# Shaping an antibody interface against a KTSC domain-containing protein

Our target is a KTSC domain-containing protein from Mesorhizobium: MPVQKAAALEPERYTVYCADDRIEVSFWDIEQMKVRAGSNVCQFQSYTSYSNALNFAQKNFGGEGATCSC

Our starting binder is an antibody Fv: VH: QVQLVQSGAEVKKPGSSVKVSCKASGGSIRNLTISWVRQAPGQGLEWMGRIIVKLGLTNYAQKFQGRVTITADESTSTAYMELSSLRSEDTAVYYCASHNIEDEPDTGALDIWGQGTMVTVSS VL: DIQMTQSPSSLSASVGDRVTITCRASQGISNSLAWYQQKPGKAPKLLIYDASSLETGVPSRFSGSGSGTDFTFTISSLQPEDIATYYCQQSYSQPSTFGGGTKVEIK

Predicted starting complex, target first:
Amino acid sequence: MPVQKAAALEPERYTVYCADDRIEVSFWDIEQMKVRAGSNVCQFQSYTSYSNALNFAQKNFGGEGATCSC
Amino acid sequence: QVQLVQSGAEVKKPGSSVKVSCKASGGSIRNLTISWVRQAPGQGLEWMGRIIVKLGLTNYAQKFQGRVTITADESTSTAYMELSSLRSEDTAVYYCASHNIEDEPDTGALDIWGQGTMVTVSS
Amino acid sequence: DIQMTQSPSSLSASVGDRVTITCRASQGISNSLAWYQQKPGKAPKLLIYDASSLETGVPSRFSGSGSGTDFTFTISSLQPEDIATYYCQQSYSQPSTFGGGTKVEIK
């Protein structure tokens, strides 16, 4: 069963990535991320709100823009 | 409800290593962060490090960097903490504790604790 | 690293008293603070997460408040079973850190 999308066209999920050696939160999936950032992209965790994804990034990686590696 | 069960007490000589196990029962450890916290006799809680199990991602307190290794084995639902180059001041109760990163939001709060493992370092 | 300064280090109070414990973070930690109770010979028990949210099954006489750097833990009416040491912990950034603890005793 497909997930019902919000009427305001909000993304269903936000994922914490390492892309370009930096922590990035995005609603793009990993294949879309690889188109922009190349094959050295990894994903860590997804949440249903942007603020919850930012919280995870802060607590575990030091926030968006923090250095990372795959 | 997940429960964390730790290995038994250990008596060690200075210079040796100890490896404490932390087994989850009633569930998998895959979605858990397993943290290790120690407490010397009569002293407070000291955070040592953690592993986000499904990511294989570790962080250690600077004090223990180079001496502590935290690992997890999903197939046995068991996490491990190994502390090397033991000294008498490493005498403490060692706790594992967890939180579930699938919780939204991820609070980082340790809601499940093991029973503790006494490690005594004496010559 | 973020230092957590907890005060007082100990206190003694009568049953029914309001008890207040404070934690101060060396830099802003938003609401990423938890409070734990530890009774002698036992593992710590989570009471409060995200500064003010009560963990399931924890009595309502326990509460927490604050954000940023200054945090308060309150027992509205101290009970005999509340004899314990209480710890705060920040989870805003790695490495996570605990306060030094507050031992609570009954007069």

The site combines a strand, carrying target residues Q43, F44, Q45 and Y47, a loop at T48 and S49, and a helical stretch presenting N52, N55, F56, Q58, K59, N60 and F61. Numbering runs sequentially along each chain. Binder residues are marked VH or VL, and unmarked residues belong to the target.

Every structure and binding outcome here is a computer prediction rather than a measurement. Each round modifies the reference, the best design so far, and is judged against it.

## 1. VH I101F and VH G108P

We begin in CDR-H3. VH I101 rests against Q45 and uses its backbone to hydrogen-bond to Q45 and Y47, while VH G108 only grazes K59.

Predicted binding is much weaker, and no reliable pose emerges. An aromatic ring may crowd the strand, or proline may distort the loop, but we cannot separate the two.

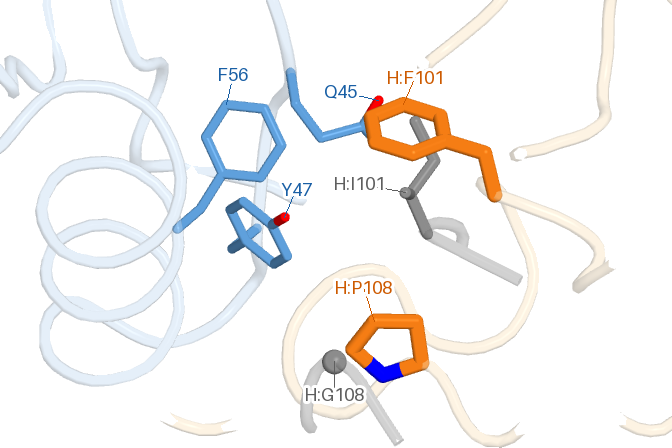
VH I101F and VH G108P near Q45, Y47 and F56, with old side chains in gray, new ones in orange and target residues in blue. The close-ups each come from a single predicted structure, whose polar contacts are dashed; some don't hold up in repeat predictions, and the text doesn't count them.

## 2. VH E104G and VH G108A

VH E104 lies against Y47, T48 and N52, hydrogen-bonding to T48 and N52 and to the backbone of T48 and S49. VH G108 again starts at the fringe of K59.

Predicted affinity falls sharply, leaving no dependable placement. Glycine cannot supply the glutamate's polar network, which is a likely cause, although the alanine may contribute.

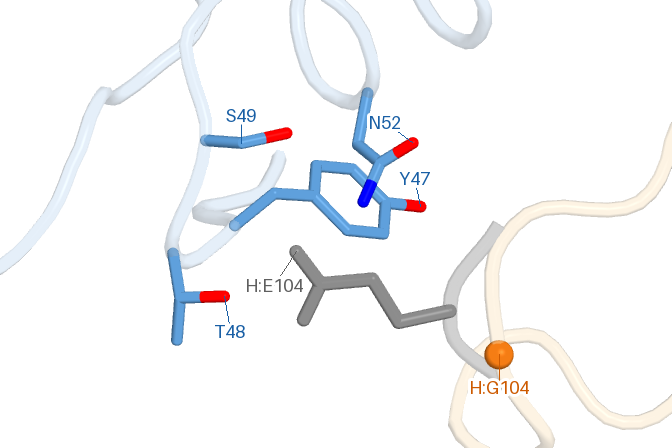
VH E104G, overlaid on the reference pose, with Y47, T48, S49 and N52.

## 3. VH L57R and VL Q94R

VH L57, in CDR-H2, sits against F61. VL Q94, in CDR-L3, hydrogen-bonds to the backbone of K59.

This is expected to be a far weaker binder, and its position on the target is uncertain. Arginine may be too long and polar for the F61 contact, or unwelcome near the positive K59.

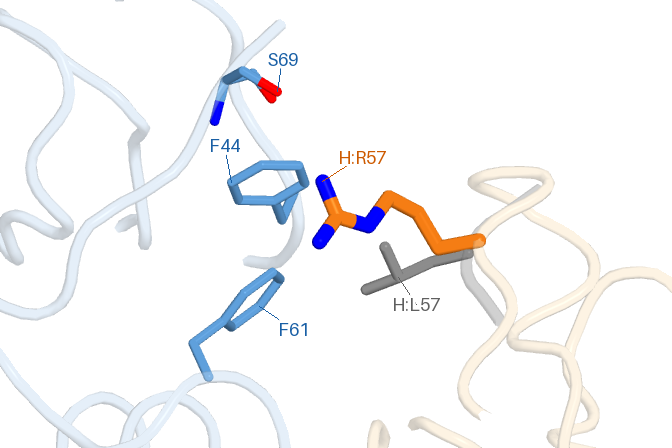
VH L57R, overlaid on the reference pose, with F44, F61 and S69.

## 4. VH I101L and VH D106E

These replacements are both conservative. VH I101 holds the strand at Q45 and Y47, while VH D106 leans on F56 and bonds through its backbone to N55.

Predicted binding is weaker. VH L101 keeps the backbone bonds but packs against F56 instead of Q45. VH E106 contacts Y47, N52 and F56, hydrogen-bonding to Y47 and trading the backbone bond to N55 for one to N52. VH E104 loses its bond to S49. The longer acid may pull the loop out of position.

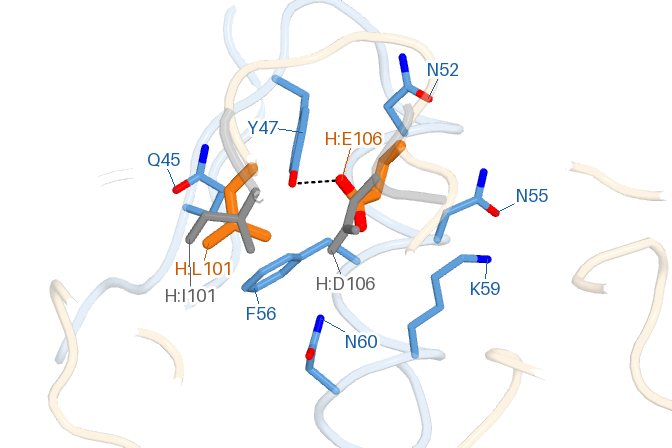
VH D106E and VH I101L amid Q45, Y47, N52, N55, F56, K59 and N60.

## 5. VL S32R and VL S91L

Now consider the light chain around K59. VL S32, in CDR-L1, hydrogen-bonds to this lysine, and VL S91 just brushes it.

The pair is predicted to destabilize the complex severely, with no trustworthy pose. Both side chains grow and one brings positive charge, so crowding and repulsion are plausible.

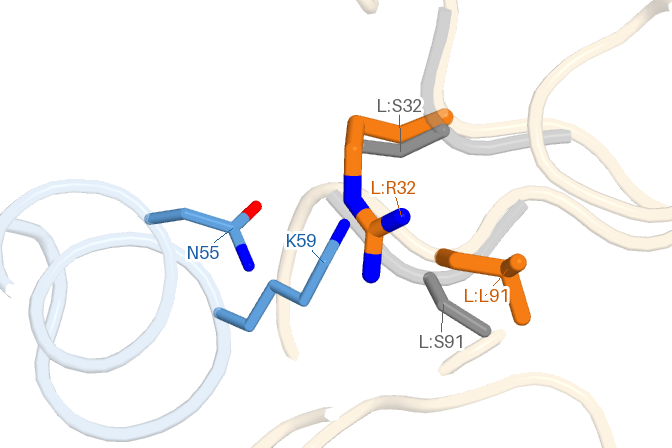
VL S32R and VL S91L, overlaid on the reference pose, with N55 and K59.

## 6. VH I101Y and VH T107N

We return to VH I101, which contacts Q45 and Y47, and pair it with VH T107, which scarcely reaches K59.

These replacements are expected to hurt badly, and the model cannot settle the complex. As in round 1, a ring at VH 101 may be too bulky, though it again has a companion that could be responsible.

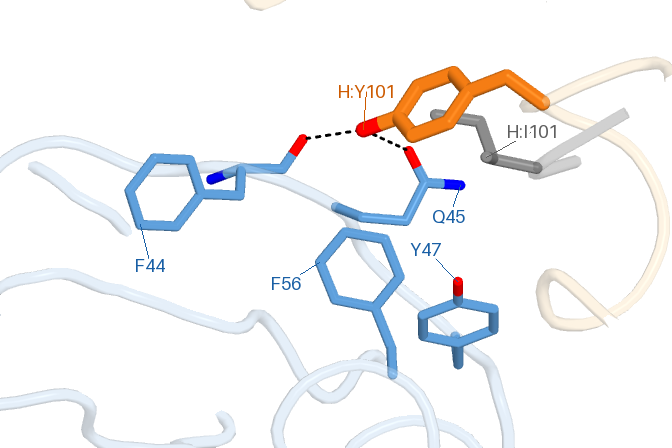
VH I101Y beside F44, Q45, Y47 and F56.

## 7. VH T107E and VL S32T

Both positions face K59, VH T107 through a glancing contact and VL S32 through a hydrogen bond.

Predicted affinity falls steeply. VH E107 still only skims K59, forming no salt bridge, and VL T32 has no consistent contact. VH D106 gains packing against Y47, while VH E104 loses its bond to S49. The acid seems to earn nothing, but these shifts do not clearly explain so large a drop.

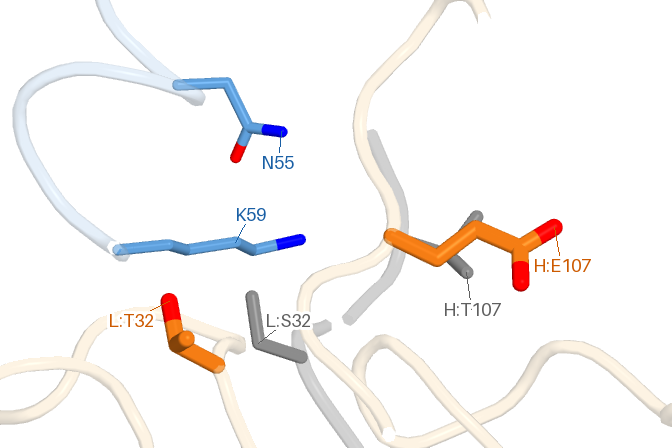
VL S32T and VH T107E near N55 and K59.

## 8. VH L57V and VH D106F

VH L57 contacts F61. VH D106 contacts F56 and makes its backbone bond to N55.

Predicted binding is stronger, so this becomes the reference. VH V57 still meets F61. VH F106 spreads across Y47, F56, K59 and N60, with backbone bonds to N55 and K59. VL D50 gains a salt bridge to K59, while VL S32 loses its bond there, and VH E104 gives up its S49 bond and N52 packing. Broader aromatic contact or a better-fitting valine could account for the gain.

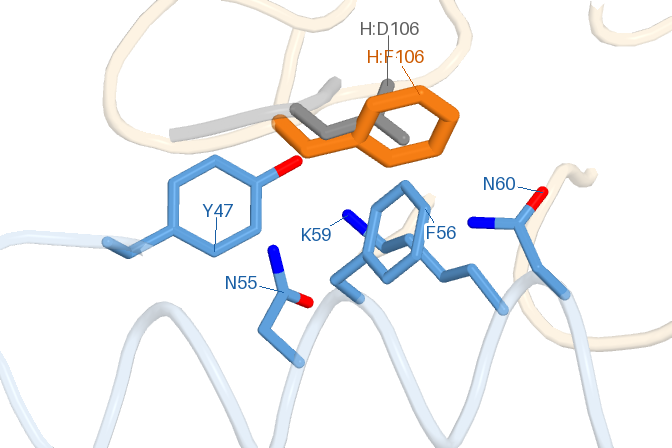
VH D106F among Y47, N55, F56, K59 and N60.

## 9. VH K54M and VL Q94E

VH K54, in CDR-H2, hydrogen-bonds to Q45, and VL Q94 to the backbone of K59.

We get a much weaker predicted binder with no credible pose. Neither methionine nor charged glutamate has a side-chain hydrogen-bond donor, which may matter, but either replacement could dominate.

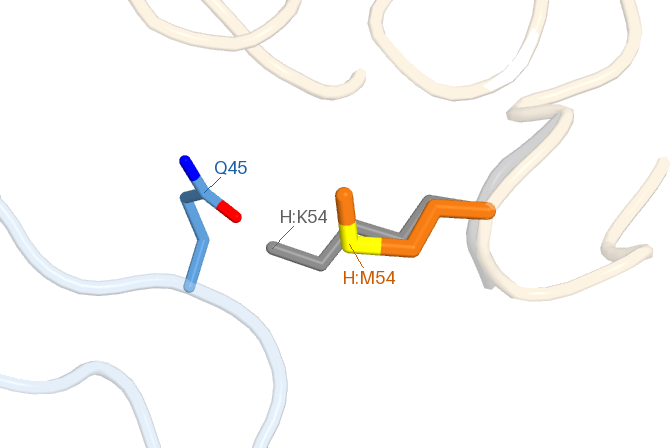
VH K54M, overlaid on the reference pose, with Q45.

## 10. VH I101L and VH F106D

In the current reference, VH I101 packs against Q45 and F56 and has a backbone bond to Y47. VH F106, which covers Y47, F56, K59 and N60, reverts to aspartate.

Predicted affinity rises, and we carry both replacements forward alongside VH V57. VH L101 packs against Q45 and F56, with its backbone bond now to Q45. VH D106 touches F56, bonds through its backbone to N55 and hydrogen-bonds to N60. VH E104 regains N52 packing and VL S32 its bond to K59, while the VL D50 salt bridge and a VH T107 backbone bond to K59 disappear.

So the ring at VH 106 is dispensable. The leucine also appeared in round 4, which casts suspicion on that round's glutamate, although VH 57 differs too.

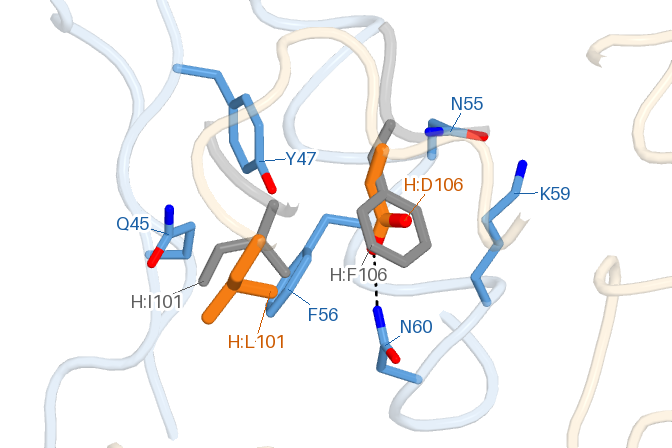
VH F106D and VH I101L with Q45, Y47, N55, F56, K59 and N60.

## 11. VL Q94H

VL Q94 hydrogen-bonds to the backbone of K59 and now also rests against N60.

This replacement alone is expected to hurt considerably. Histidine makes the same contacts, so they do not explain the loss. Perhaps its rigid ring achieves them with poorer geometry than the flexible amide.

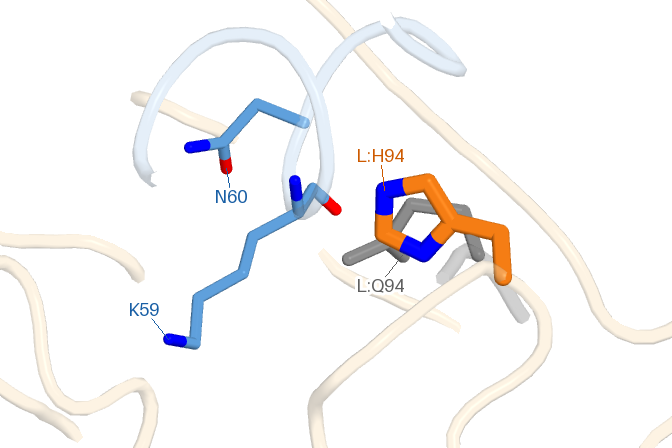
VL Q94H beside K59 and N60.

## 12. VL S32R and VL S91R

We revisit the serines by K59, where VL S32 makes a hydrogen bond and VL S91 a marginal contact.

Predicted binding is far weaker, and the pose is unresolved. Placing large, positive side chains around a lysine probably causes crowding, repulsion or both, consistent with round 5.

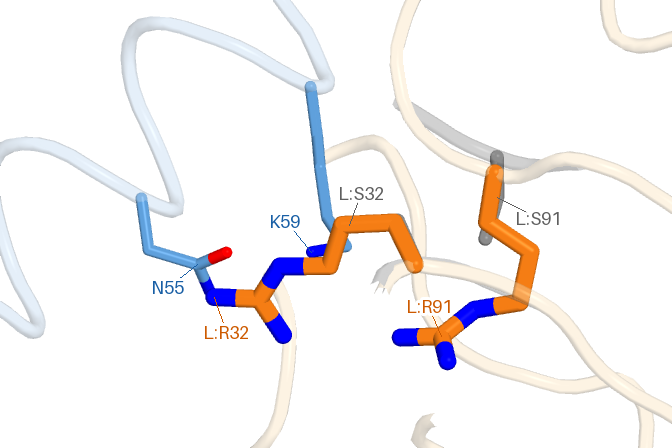
VL S32R and VL S91R, overlaid on the reference pose, with N55 and K59.

## 13. VH T107D

VH T107 makes only passing contact with K59, and aspartate puts a negative charge there.

A large fall in predicted affinity follows, with no convincing placement. The threonine's slight contact cannot explain that. Since asparagine and glutamate also appeared in much weaker predicted binders, threonine may help shape CDR-H3.

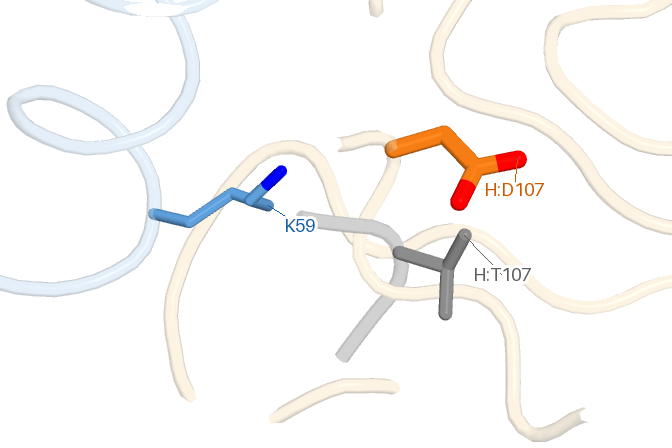
VH T107D near K59.

## 14. VH D106N and VL S32W

VH D106 engages N55, F56 and N60, while VL S32 hydrogen-bonds to K59.

Together, the replacements are predicted to destabilize the complex greatly, and no firm pose is found. Tryptophan's bulk is a reasonable suspect, given that the uncharged VH F106 was accommodated earlier, but asparagine is not tested alone.

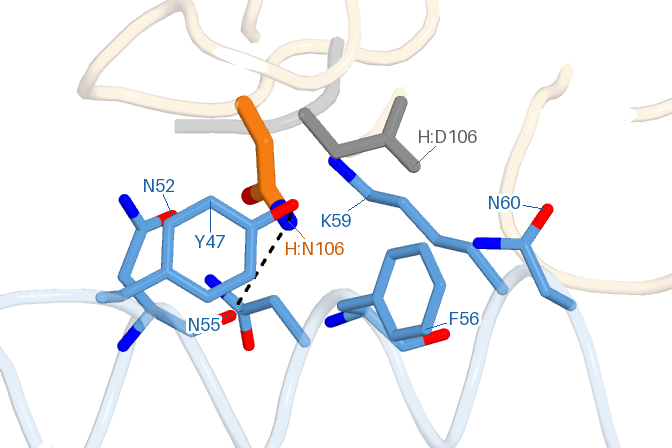
VH D106N with Y47, N52, N55, F56, K59 and N60.

## 15. VH L55M and VL Y92V

VH L55, in CDR-H2, lies against F44. VL Y92, in CDR-L3, lies against Q58 and bonds to it through its backbone.

The result is expected to be a much weaker binder. VH M55 keeps F44 and reaches C42, but VL V92 only brushes Q58 and K59. Losing the tyrosine's hold on the helix seems the likelier cause.

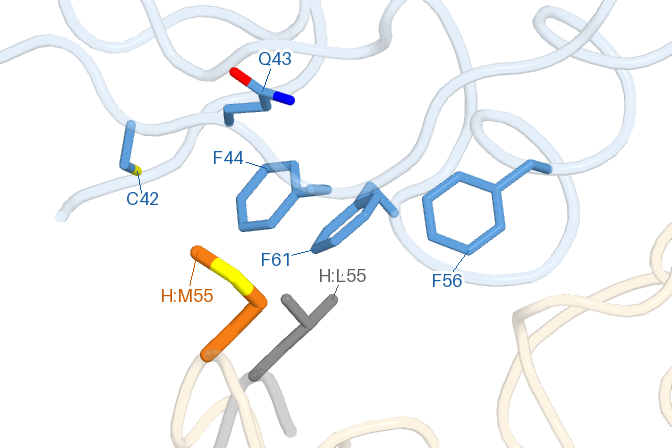
VH L55M near C42, Q43, F44, F56 and F61.

## 16. VH L55F

Here VH L55, the leucine against F44, changes by itself.

The replacement is expected to help, and it joins the reference. VH F55 still packs against F44, probably offering a broader, aromatic surface. The gain comes even though VH K54 loses its hydrogen bond to Q45, suggesting that this bond is expendable.

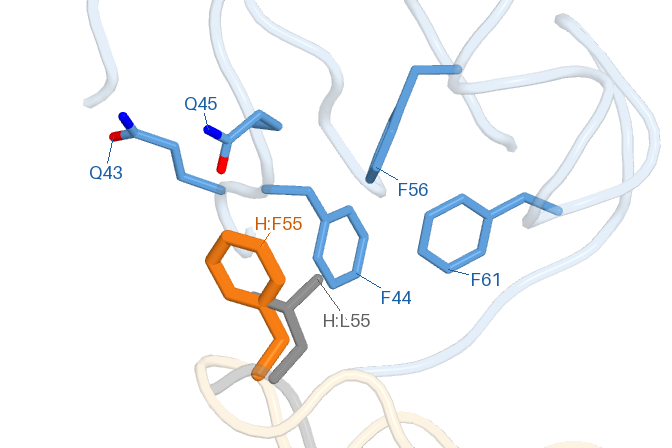
VH L55F near Q43, F44, Q45, F56 and F61.

## 17. VH L101M and VH E104L

VH L101 packs against Q45 and F56, with a backbone bond to Q45. VH E104 contacts Y47, T48 and N52 and hydrogen-bonds to T48 and N52.

Predicted binding is much weaker. VH M101 keeps the packing but loses the backbone bond, and VH L104 touches only Y47. VH V57 picks up F44, while VH D106 loses F56 and gains a backbone bond to K59. As in round 2, removing the glutamate's polar network probably matters, though methionine may share the cost.

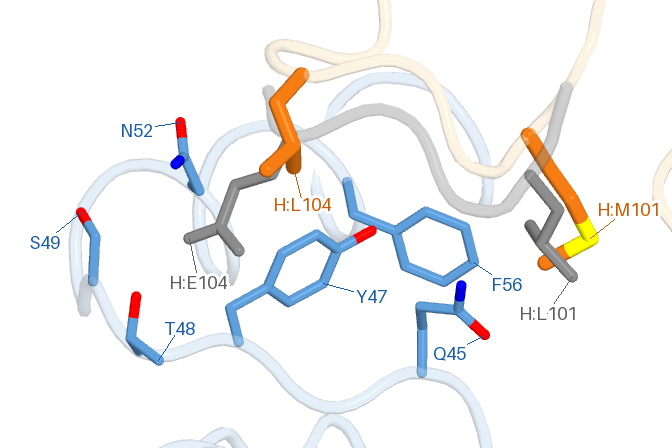
VH E104L and VH L101M with Q45, Y47, T48, S49, N52 and F56.

## What this target wants

The best design comes from round 16 and carries VH L55F, VH L57V and VH I101L: VH: QVQLVQSGAEVKKPGSSVKVSCKASGGSIRNLTISWVRQAPGQGLEWMGRIIVKFGVTNYAQKFQGRVTITADESTSTAYMELSSLRSEDTAVYYCASHNLEDEPDTGALDIWGQGTMVTVSS VL: DIQMTQSPSSLSASVGDRVTITCRASQGISNSLAWYQQKPGKAPKLLIYDASSLETGVPSRFSGSGSGTDFTFTISSLQPEDIATYYCQQSYSQPSTFGGGTKVEIK

Its predicted binding is much stronger than the starting design's, and its interface is modelled with confidence.

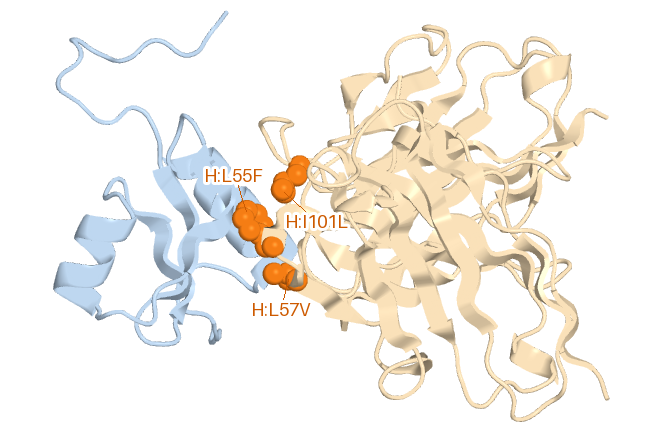
The final complex, with the target in pale blue, the binder in pale orange and side chains that differ from the start as orange spheres.

The predictions favor hydrophobic side chains on the target's phenylalanines: an aromatic ring at VH 55 against F44, a compact valine at VH 57 against F61, and leucine at VH 101 against F56 and Q45. Only the ring's benefit is isolated.

Around these, they favor retaining the polar contacts. VH E102 bonds to Q45, VH E104 to T48 and N52, and VH D106 to N55 and N60, although phenylalanine is also accommodated at VH 106. VH R50 and VH I52, never varied, meet N60. Along the helix, the preferred residues are a small VL S32 at K59, an aromatic VL Y92 at Q58 and an amide, VL Q94, at the K59 backbone.

The clearest replacements to avoid are VL Q94H and VH T107D, each predicted to be very costly alone. Paired replacements also argue against rings at VH 101, removing the acid at VH 104, altering VH G108, and placing bulky or positive side chains around K59.